# Fitting a minibinder to a GNAT acetyltransferase

A tryptophan on an accessible β-strand is the landmark of this binding site, which also takes in an acidic loop and a cluster of aromatic side chains. The target is a GNAT family N-acetyltransferase from Rhizobiaceae, and its partner is a 73-residue minibinder.

Target sequence: MVVIRSAKRSDAAKLAEIGYRAWEDRLSVWASGQTNVASLRRNAMDSYLTFTSRSWSLIRVAEEDGMPVGWGAHEDPLDVETARPNAISDLWIDPEFQRRGHGAKLLTCLEDEIVEAGHETAELETHARNHEAIAFYRRYGYTVIWLSTVYSASLDRDIEKVGMSKRLVHEPEIEIYGPA

Starting binder: MFDREERRRRRRRELGDKISMEIEVEDMTLEEAFELSRKYRKKYPGMSVIIYFNPDDERVKIELNLYPPEKEE

The predicted pose of the binder on its target:
């Protein structure tokens, strides 16, 4: 019942909604303190819709019973100047469909494509206070390779990010025993 | 991530001129790195802090960066 597929341009609005719902579910991570929450919500929705409308060809979609429930993406040069081809820019699961393995399946799909493109590592980043995301990525073989603390004028506070990396396994298929 | 604008700004700032101070140390946990980063940010509010971990050894590089003013968008 679960399928991983490439996004279509017509998915853009649904994928943006999923991203926004997942982001909003973690709002305390993004906006604790004195942040103008209404502005953050509008900016988040606009950002997701812009990305899913412009960069859909880089998006992979998890479906359950024919309905999109999650998505992940490679980093897009149109979204990030100096984008890295081995970077995963997004991994979002609708909160009602979390903990069903969709995130792991999307992550594996993106990692396989990074390997096929000739890269030996995958990279990603997340907010340092998002302990669940960090734990998830650690479970799947990622380690922290940097942290960054920088002032955000729009939030009037420091933003703490971690960057994580995973060495992707080369495929020694000629070493597998017999037909499965 | 909700903060695509922050990532875009951060990446663009790395393309431009900056003034950096680099310090190398050994044996730093992630929690110790966060504590140190927060101390540097309080001491030098105009600078950003990046701490790099080398997975092949236990060396840690601390980079304090001062960037030119950003253009408003």
């Amino acid at each position: 019942m679960v399928v991983i597929r490439s996004a279509k341009r017509s998915d853009a609005a649904k994928l943006a909604e999923i991203g926004y719902r997942a982001w909003e579910d973690r709002l305390s991570v993004w906006a604790s303190g004195q942040t103008n929450v209404a502005s953050l919500r509008r900016n988040a929705m606009d950002s997701y819709l812009t990305f899913t409308s412009r960069s859909w060809s880089l998006i992979r979609v998890a479906e359950e019973d024919g309905m999109p429930v999650g998505w992940g993406a490679h980093e897009d040069p149109l979204d990030v100047e100096t984008a890295r081809p081995n970077a995963i820019s997004d991994l979002w699961i609708d909160p009602e469909f979390q903990r069903r393995g969709h995130g792991a399946k999307l992550l594996t799909c993106l990692e396989d494509e990074i390997v096929e493109a000739g890269h030996e590592t995958a990279e990603l980043e997340t907010h340092a206070r998002n302990h669940e995301a960090i734990a998830f990525y650690r479970r799947y073989g990622y380690t922290v390779i940097w942290l960054s603390t920088v002032y955000s004028a729009s939030l009037d506070r420091d933003i703490e990010k971690v960057g994580m990396s995973k060495r992707l396994v080369h495929e020694p298929e000629i070493e597998i025993y017999g037909p499965a | 991530m909700f903060d695509r604008e922050e990532r875009r700004r951060r990446r663009r700032r790395e393309l431009g001129d900056k003034i950096s101070m680099e310090i190398e140390v050994e044996d730093m946990t992630l929690e110790e790195a966060f504590e140190l980063s927060r101390k540097y940010r309080k001491k030098y509010p105009g600078m950003s802090v990046i701490i790099y971990f080398n997975p092949d050894d236990e060396r840690v590089k601390i980079e304090l960066n001062l960037y030119p003013p950003e253009k408003e968008e």

The binder's arginine-rich first helix faces target Glu75, Asp79 and Glu125. Its second strand pairs with the target strand carrying Trp146, and its second helix lies alongside.

All structures and binding changes here are computed rather than measured, and reflect how a predictive model rates each interface. Each mutant is compared with the baseline, the best design so far, and its substitutions are kept only if predicted affinity rises.

## Glutamine in place of Ile23, tyrosine in place of Pro55

What comes of changing the binder's first strand and the loop after its second strand?

Prediction: Predicted affinity rises. Neither original residue has a lasting contact, and Gln23 gains none, but binder Tyr55 hydrogen-bonds to the backbone of target Val144. Binder Glu14 also gains a salt bridge to target Arg84. The tyrosine plausibly secures the end of the paired strands, though its effect is not isolated. Both substitutions enter the baseline.

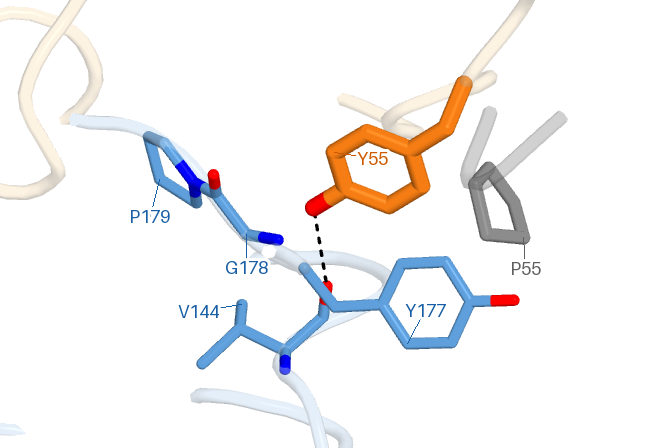
Tyrosine (orange) in place of Pro55 (gray), with target residues including Val144 in blue. Each close-up shows one of several predicted models, with close polar atoms joined by dashes; some don't hold up in repeat predictions, and the text doesn't count them.

## Lysine in place of Arg7, alanine in place of Phe34

Does it matter if the first helix trades one cation for another while the second loses a ring?

Prediction: Predicted affinity holds about level. Binder Lys7 preserves the salt bridge to target Glu75. Phe34 rests against target Ala128, Leu147, Glu160 and Val162, whereas alanine only grazes Leu147, so the ring seems dispensable despite its broad contact.

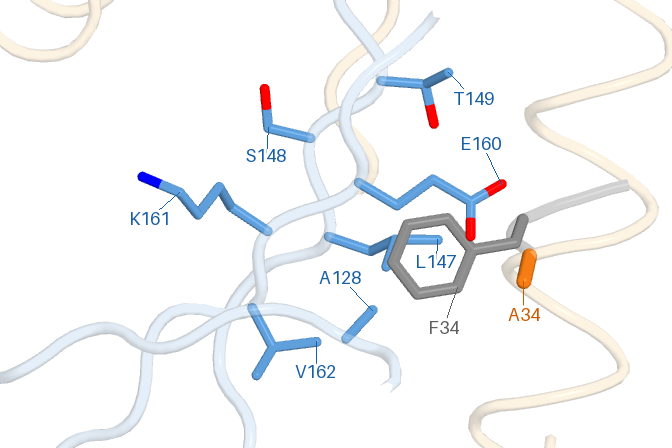
Alanine in place of Phe34, with target Ala128, Leu147, Glu160 and Val162.

## Aspartate in place of Tyr67, leucine in place of Glu70

How does the binder respond to changes in its third strand and tail?

Prediction: This pair is expected to reduce affinity. Position 67 has no persistent contact before or after, and Leu70 merely brushes target Ala153. Binder Glu6 loses its salt bridge to target Lys161, but the local contacts offer no clear explanation.

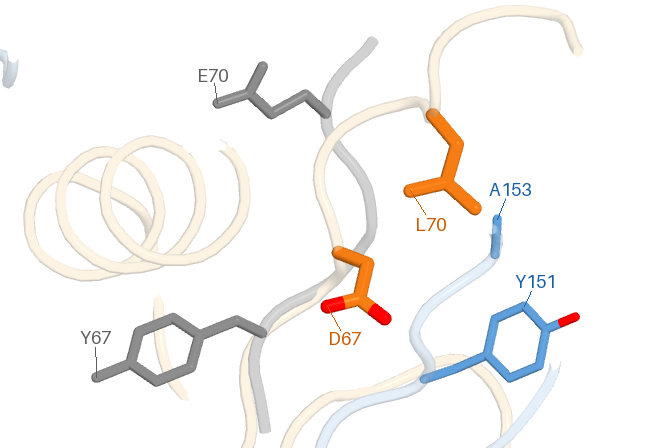
Aspartate in place of Tyr67 and leucine in place of Glu70, with target Tyr151 and Ala153 and the old binder overlaid on the new pose.

## Tyrosine in place of Arg11, proline in place of Asp17

What if the first helix gains an aromatic ring and the following loop a proline?

Prediction: Predicted affinity falls. Binder Arg11 forms a salt bridge with target Glu75 and a hydrogen bond to the backbone of target Thr82. Tyrosine makes neither, and the binder shifts. Losing this polar anchor is a likely cause, although proline may contribute by restricting the loop.

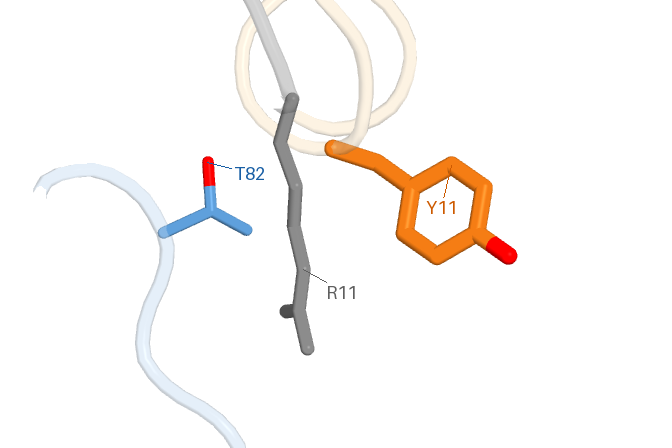
Tyrosine in place of Arg11 near target Thr82, with the old binder overlaid on the new pose.

## Aspartate in place of Glu6, histidine in place of Arg38

What happens with a shorter side chain in each helix?

Prediction: Little changes in predicted affinity. Binder Asp6 gives up the salt bridge to target Lys161. His38 replaces arginine's salt bridge to target Glu160 with a hydrogen bond and lies against target Thr149 and Asp158, which may compensate.

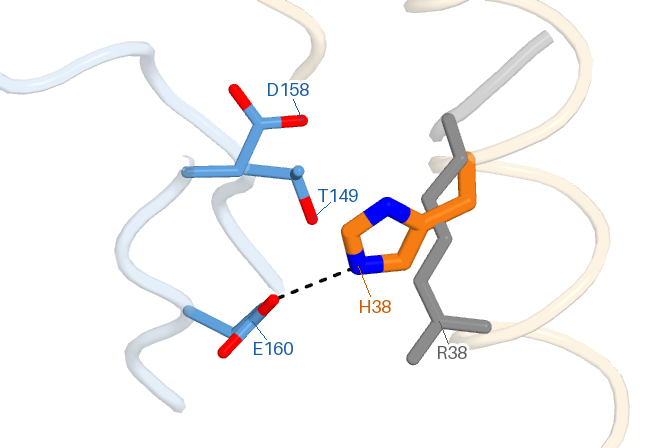
Histidine in place of Arg38, with target Thr149, Asp158 and Glu160.

## Tyrosine in place of both Arg11 and Arg41

How does exchanging an arginine for tyrosine in each helix play out?

Prediction: Predicted affinity falls sharply. Binder Tyr11 loses arginine's hold on target Glu75 and Thr82, and the pose moves. Tyr41 stays against target Thr149 and turns a salt bridge with target Asp158 into a hydrogen bond. Position 11 looks the more damaging, but both changes remove positive charge facing an acidic surface.

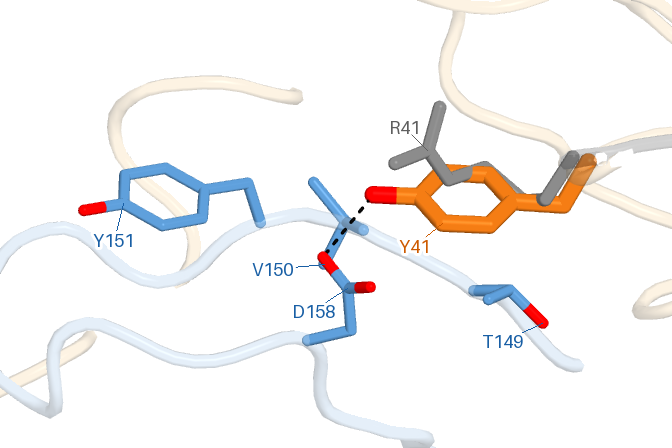
Tyrosine in place of Arg41, with target Thr149 and Asp158.

## Phenylalanine in place of Arg11, lysine in place of Arg41

And if the same positions take a nonpolar ring and a different cation?

Prediction: The mutant is expected to reduce affinity greatly. Binder Lys41 retains the contacts with target Thr149 and Asp158, salt bridge included. Phe11, with neither charge nor a side-chain hydrogen-bond donor, finds no stable partner, which points to the loss of Arg11.

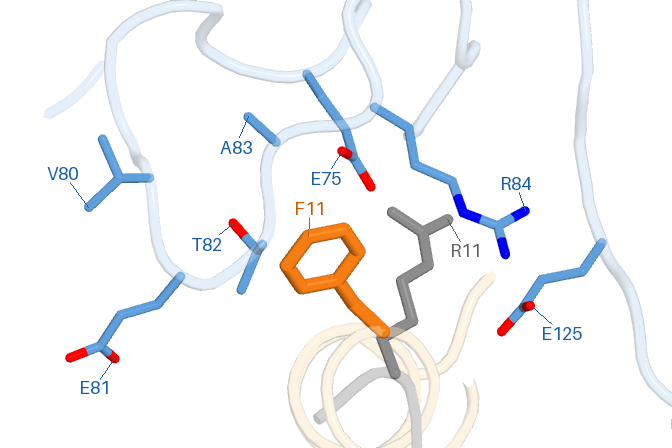
Phenylalanine in place of Arg11, with target Glu75, Thr82, Arg84 and Glu125.

## Aspartate in place of Glu6, alanine in place of Phe34

What follows from trimming both the first helix's acid and the second helix's ring?

Prediction: Predicted affinity is essentially unchanged. Binder Asp6 trades the salt bridge with target Lys161 for a hydrogen bond to target Ser152. Ala34 only skims target Leu147 and Glu160, again suggesting that this partly charged patch has little need of a ring.

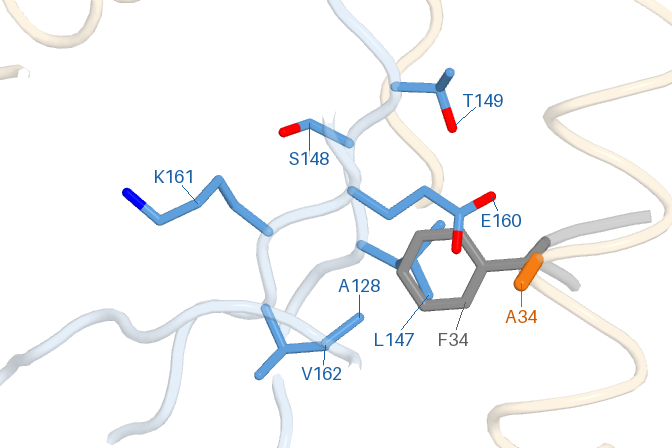
Alanine in place of Phe34, with target Leu147, Glu160 and Val162.

## Asparagine in place of Leu15, arginine in place of Phe53

What if hydrophobic residues in the first helix and second strand turn polar?

Prediction: A large fall in predicted affinity results. Position 15 has only a glancing contact either way. Binder Phe53, however, covers target Val144, Ile145, Trp146 and Leu147. Arginine keeps the backbone hydrogen bond to Ile145 but loses that packing, so strand pairing probably needs nonpolar support here.

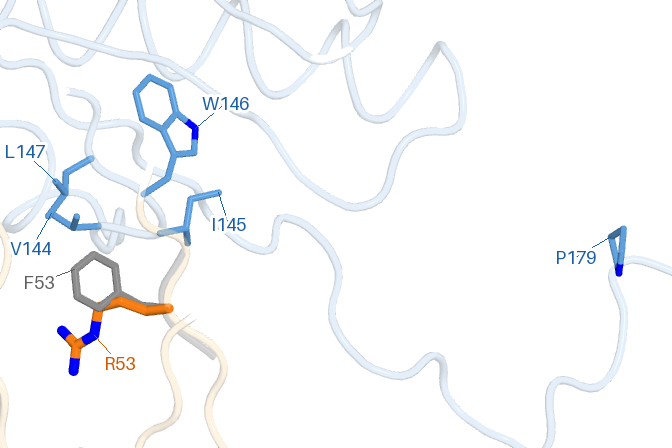
Arginine in place of Phe53, with target Val144 through Leu147.

## Aspartate in place of Glu6, isoleucine in place of Met21

How does the shorter acid fare alongside a branched residue in the first strand?

Prediction: Together they are expected to reduce affinity. Binder Asp6 loses the salt bridge to target Lys161, while position 21 stays out of the interface. Since other mutants tolerate Asp6, an indirect effect of Ile21 is possible, but the contacts do not settle it.

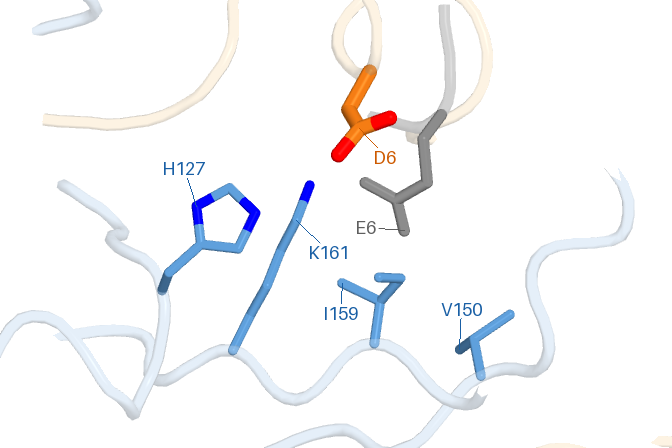
Aspartate in place of Glu6, with target His127 and Lys161.

## Tyrosine in place of Arg11, alanine in place of Phe34

What results when the first helix gains a ring and the second loses one?

Prediction: Predicted affinity falls. Binder Tyr11 leans on target Thr82 but lacks arginine's bonds to that residue and to target Glu75. Ala34 sheds packing, as it does in mutants that hold level, so the missing arginine is the likelier cause.

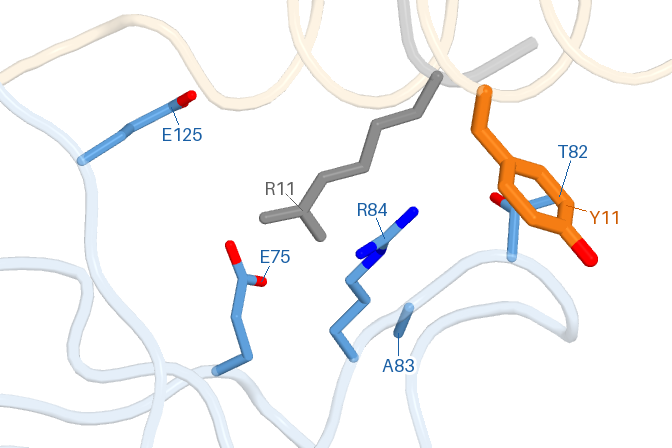
Tyrosine in place of Arg11, with target Glu75, Thr82 and Arg84.

## Threonine in place of Ser37, arginine in place of Val49

What do larger side chains do in the second helix and second strand?

Prediction: They are expected to reduce affinity. Binder Thr37 keeps serine's hydrogen bond to target Thr149. Arg49 reaches target Trp146 and Ser148, but the backbone bonds from binder positions 49 and 51 to target Thr149 and Leu147 disappear. The new packing apparently cannot repay the disrupted strand pairing.

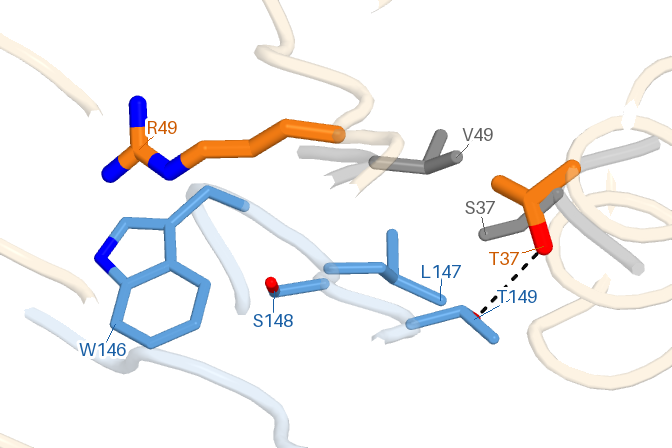
Threonine in place of Ser37 and arginine in place of Val49, with target Trp146 through Thr149.

## Glutamate in place of Arg10, isoleucine in place of Leu15

How does the first helix take a charge reversal and a change in branching?

Prediction: Predicted affinity stays much the same. Binder Arg10 pairs with target Glu125 but sits near the positive target Lys161. Glutamate pairs with that lysine instead, suggesting that this mixed patch accepts either charge. Binder Ile15 rests more fully on target Glu81 than leucine does.

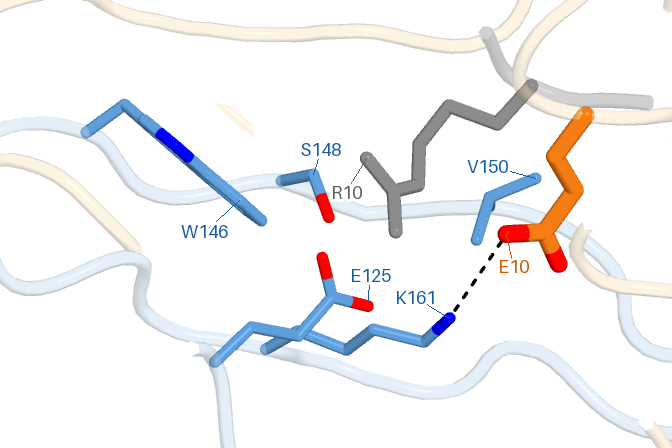
Glutamate in place of Arg10, with target Glu125, Val150 and Lys161.

## Tryptophan in place of Phe2, threonine in place of Ile51

What about a larger ring near the amino terminus and a more polar second strand?

Prediction: The predicted affinity falls. Binder Trp2 keeps contact with target Trp23 and Ala44 and adds target Trp30 and His127, while Thr51 preserves the backbone bond and packing with target Leu147. Binder Glu6 and Arg7 lose their salt bridges, perhaps outweighing the gains, but neither substitution can be singled out.

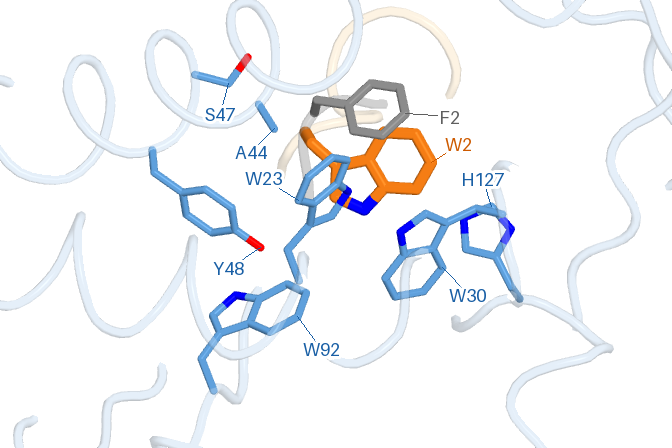
Tryptophan in place of Phe2, with target Trp23, Trp30, Ala44 and His127.

## Glutamine in place of Glu6, lysine in place of Arg10

Does it matter if the first helix swaps an acid for an amide and one cation for another?

Prediction: These substitutions are expected to reduce affinity. The salt bridges from binder position 6 to target Lys161 and from position 10 to target Glu125 both vanish. Lys10 still meets target Trp146 but lies near target Arg84, so poorer charge matching is a reasonable explanation.

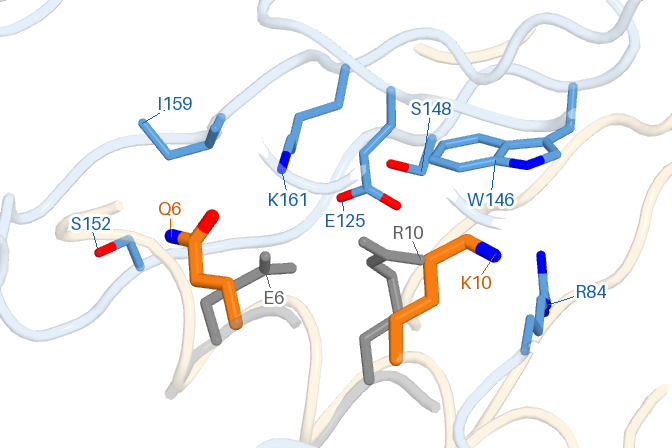
Glutamine in place of Glu6 and lysine in place of Arg10, with target Arg84, Glu125, Trp146 and Lys161.

## Serine in place of Glu6, glutamate in place of Phe53

What if the first helix loses an acid and the second strand gains one?

Prediction: Predicted affinity falls steeply. Binder Ser6 lets go of target Lys161, and the binder repositions. Glu53 keeps the backbone bond to target Ile145 but none of phenylalanine's packing. Either charge at position 53 now accompanies a large loss, consistent with a hydrophobic requirement.

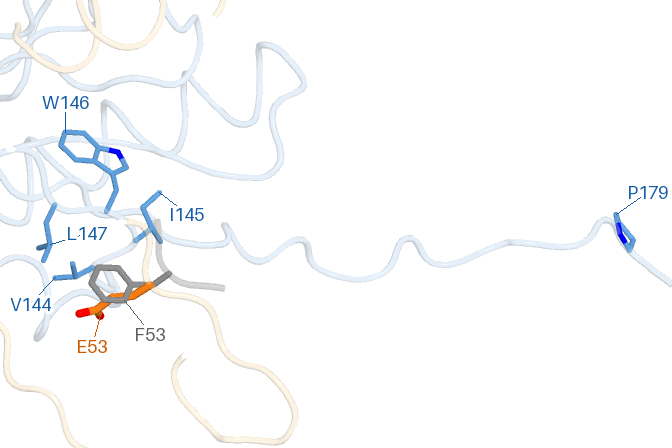
Glutamate in place of Phe53, with target Val144 through Leu147.

## Alanine in place of Phe34, tyrosine in place of Arg41

What happens when the second helix loses a ring and gains another two turns along?

Prediction: This combination is expected to enhance affinity. Binder Ala34 keeps a smaller footprint on target Leu147 and Glu160. Tyr41 lies against target Thr149 and Asp158, hydrogen-bonding to the aspartate where arginine forms a salt bridge. The ring may fit this strand surface better, but it also appears in a sharply poorer mutant with Tyr11, so any benefit may depend on context. Both substitutions are kept.

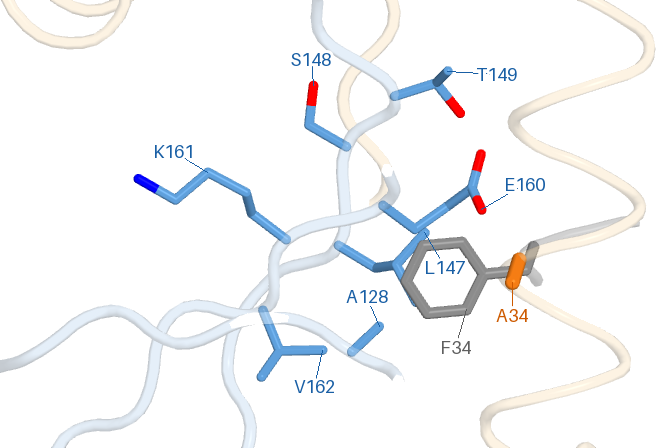
Alanine in place of Phe34, with target Leu147, Thr149 and Glu160.

## What the target wants from a binder

The best design overall carries Gln23, Ala34, Tyr41 and Tyr55. Its interface is modelled with confidence, and its predicted affinity is far above that of the start.

Final binder: MFDREERRRRRRRELGDKISMEQEVEDMTLEEAAELSRKYYKKYPGMSVIIYFNYDDERVKIELNLYPPEKEE

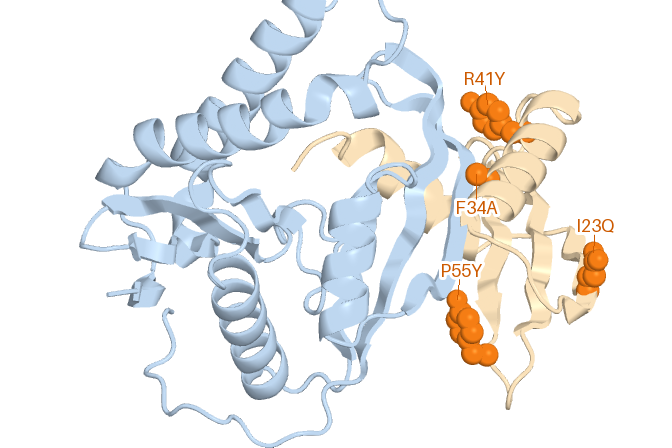
The final complex, with the target pale blue, the binder pale orange and the substituted side chains as orange spheres.

The predictions favor two anchors on the binder, both inferred from paired substitutions. Arg11 supplies charge and hydrogen bonding to target Glu75 and Thr82, and Phe53 lays a nonpolar ring across target Val144 through Leu147. They also favor intact backbone pairing from binder positions 51 and 53, and tyrosines able to both pack and hydrogen-bond at 41 and 55, in the company of Ala34 and Gln23.

Binder position 34 can be small, and position 10 seems to accept either charge provided it finds a partner. The predictions argue against aromatic residues at 11, charges at 53, and extra side-chain contact gained at the expense of strand pairing or the first helix's salt bridges.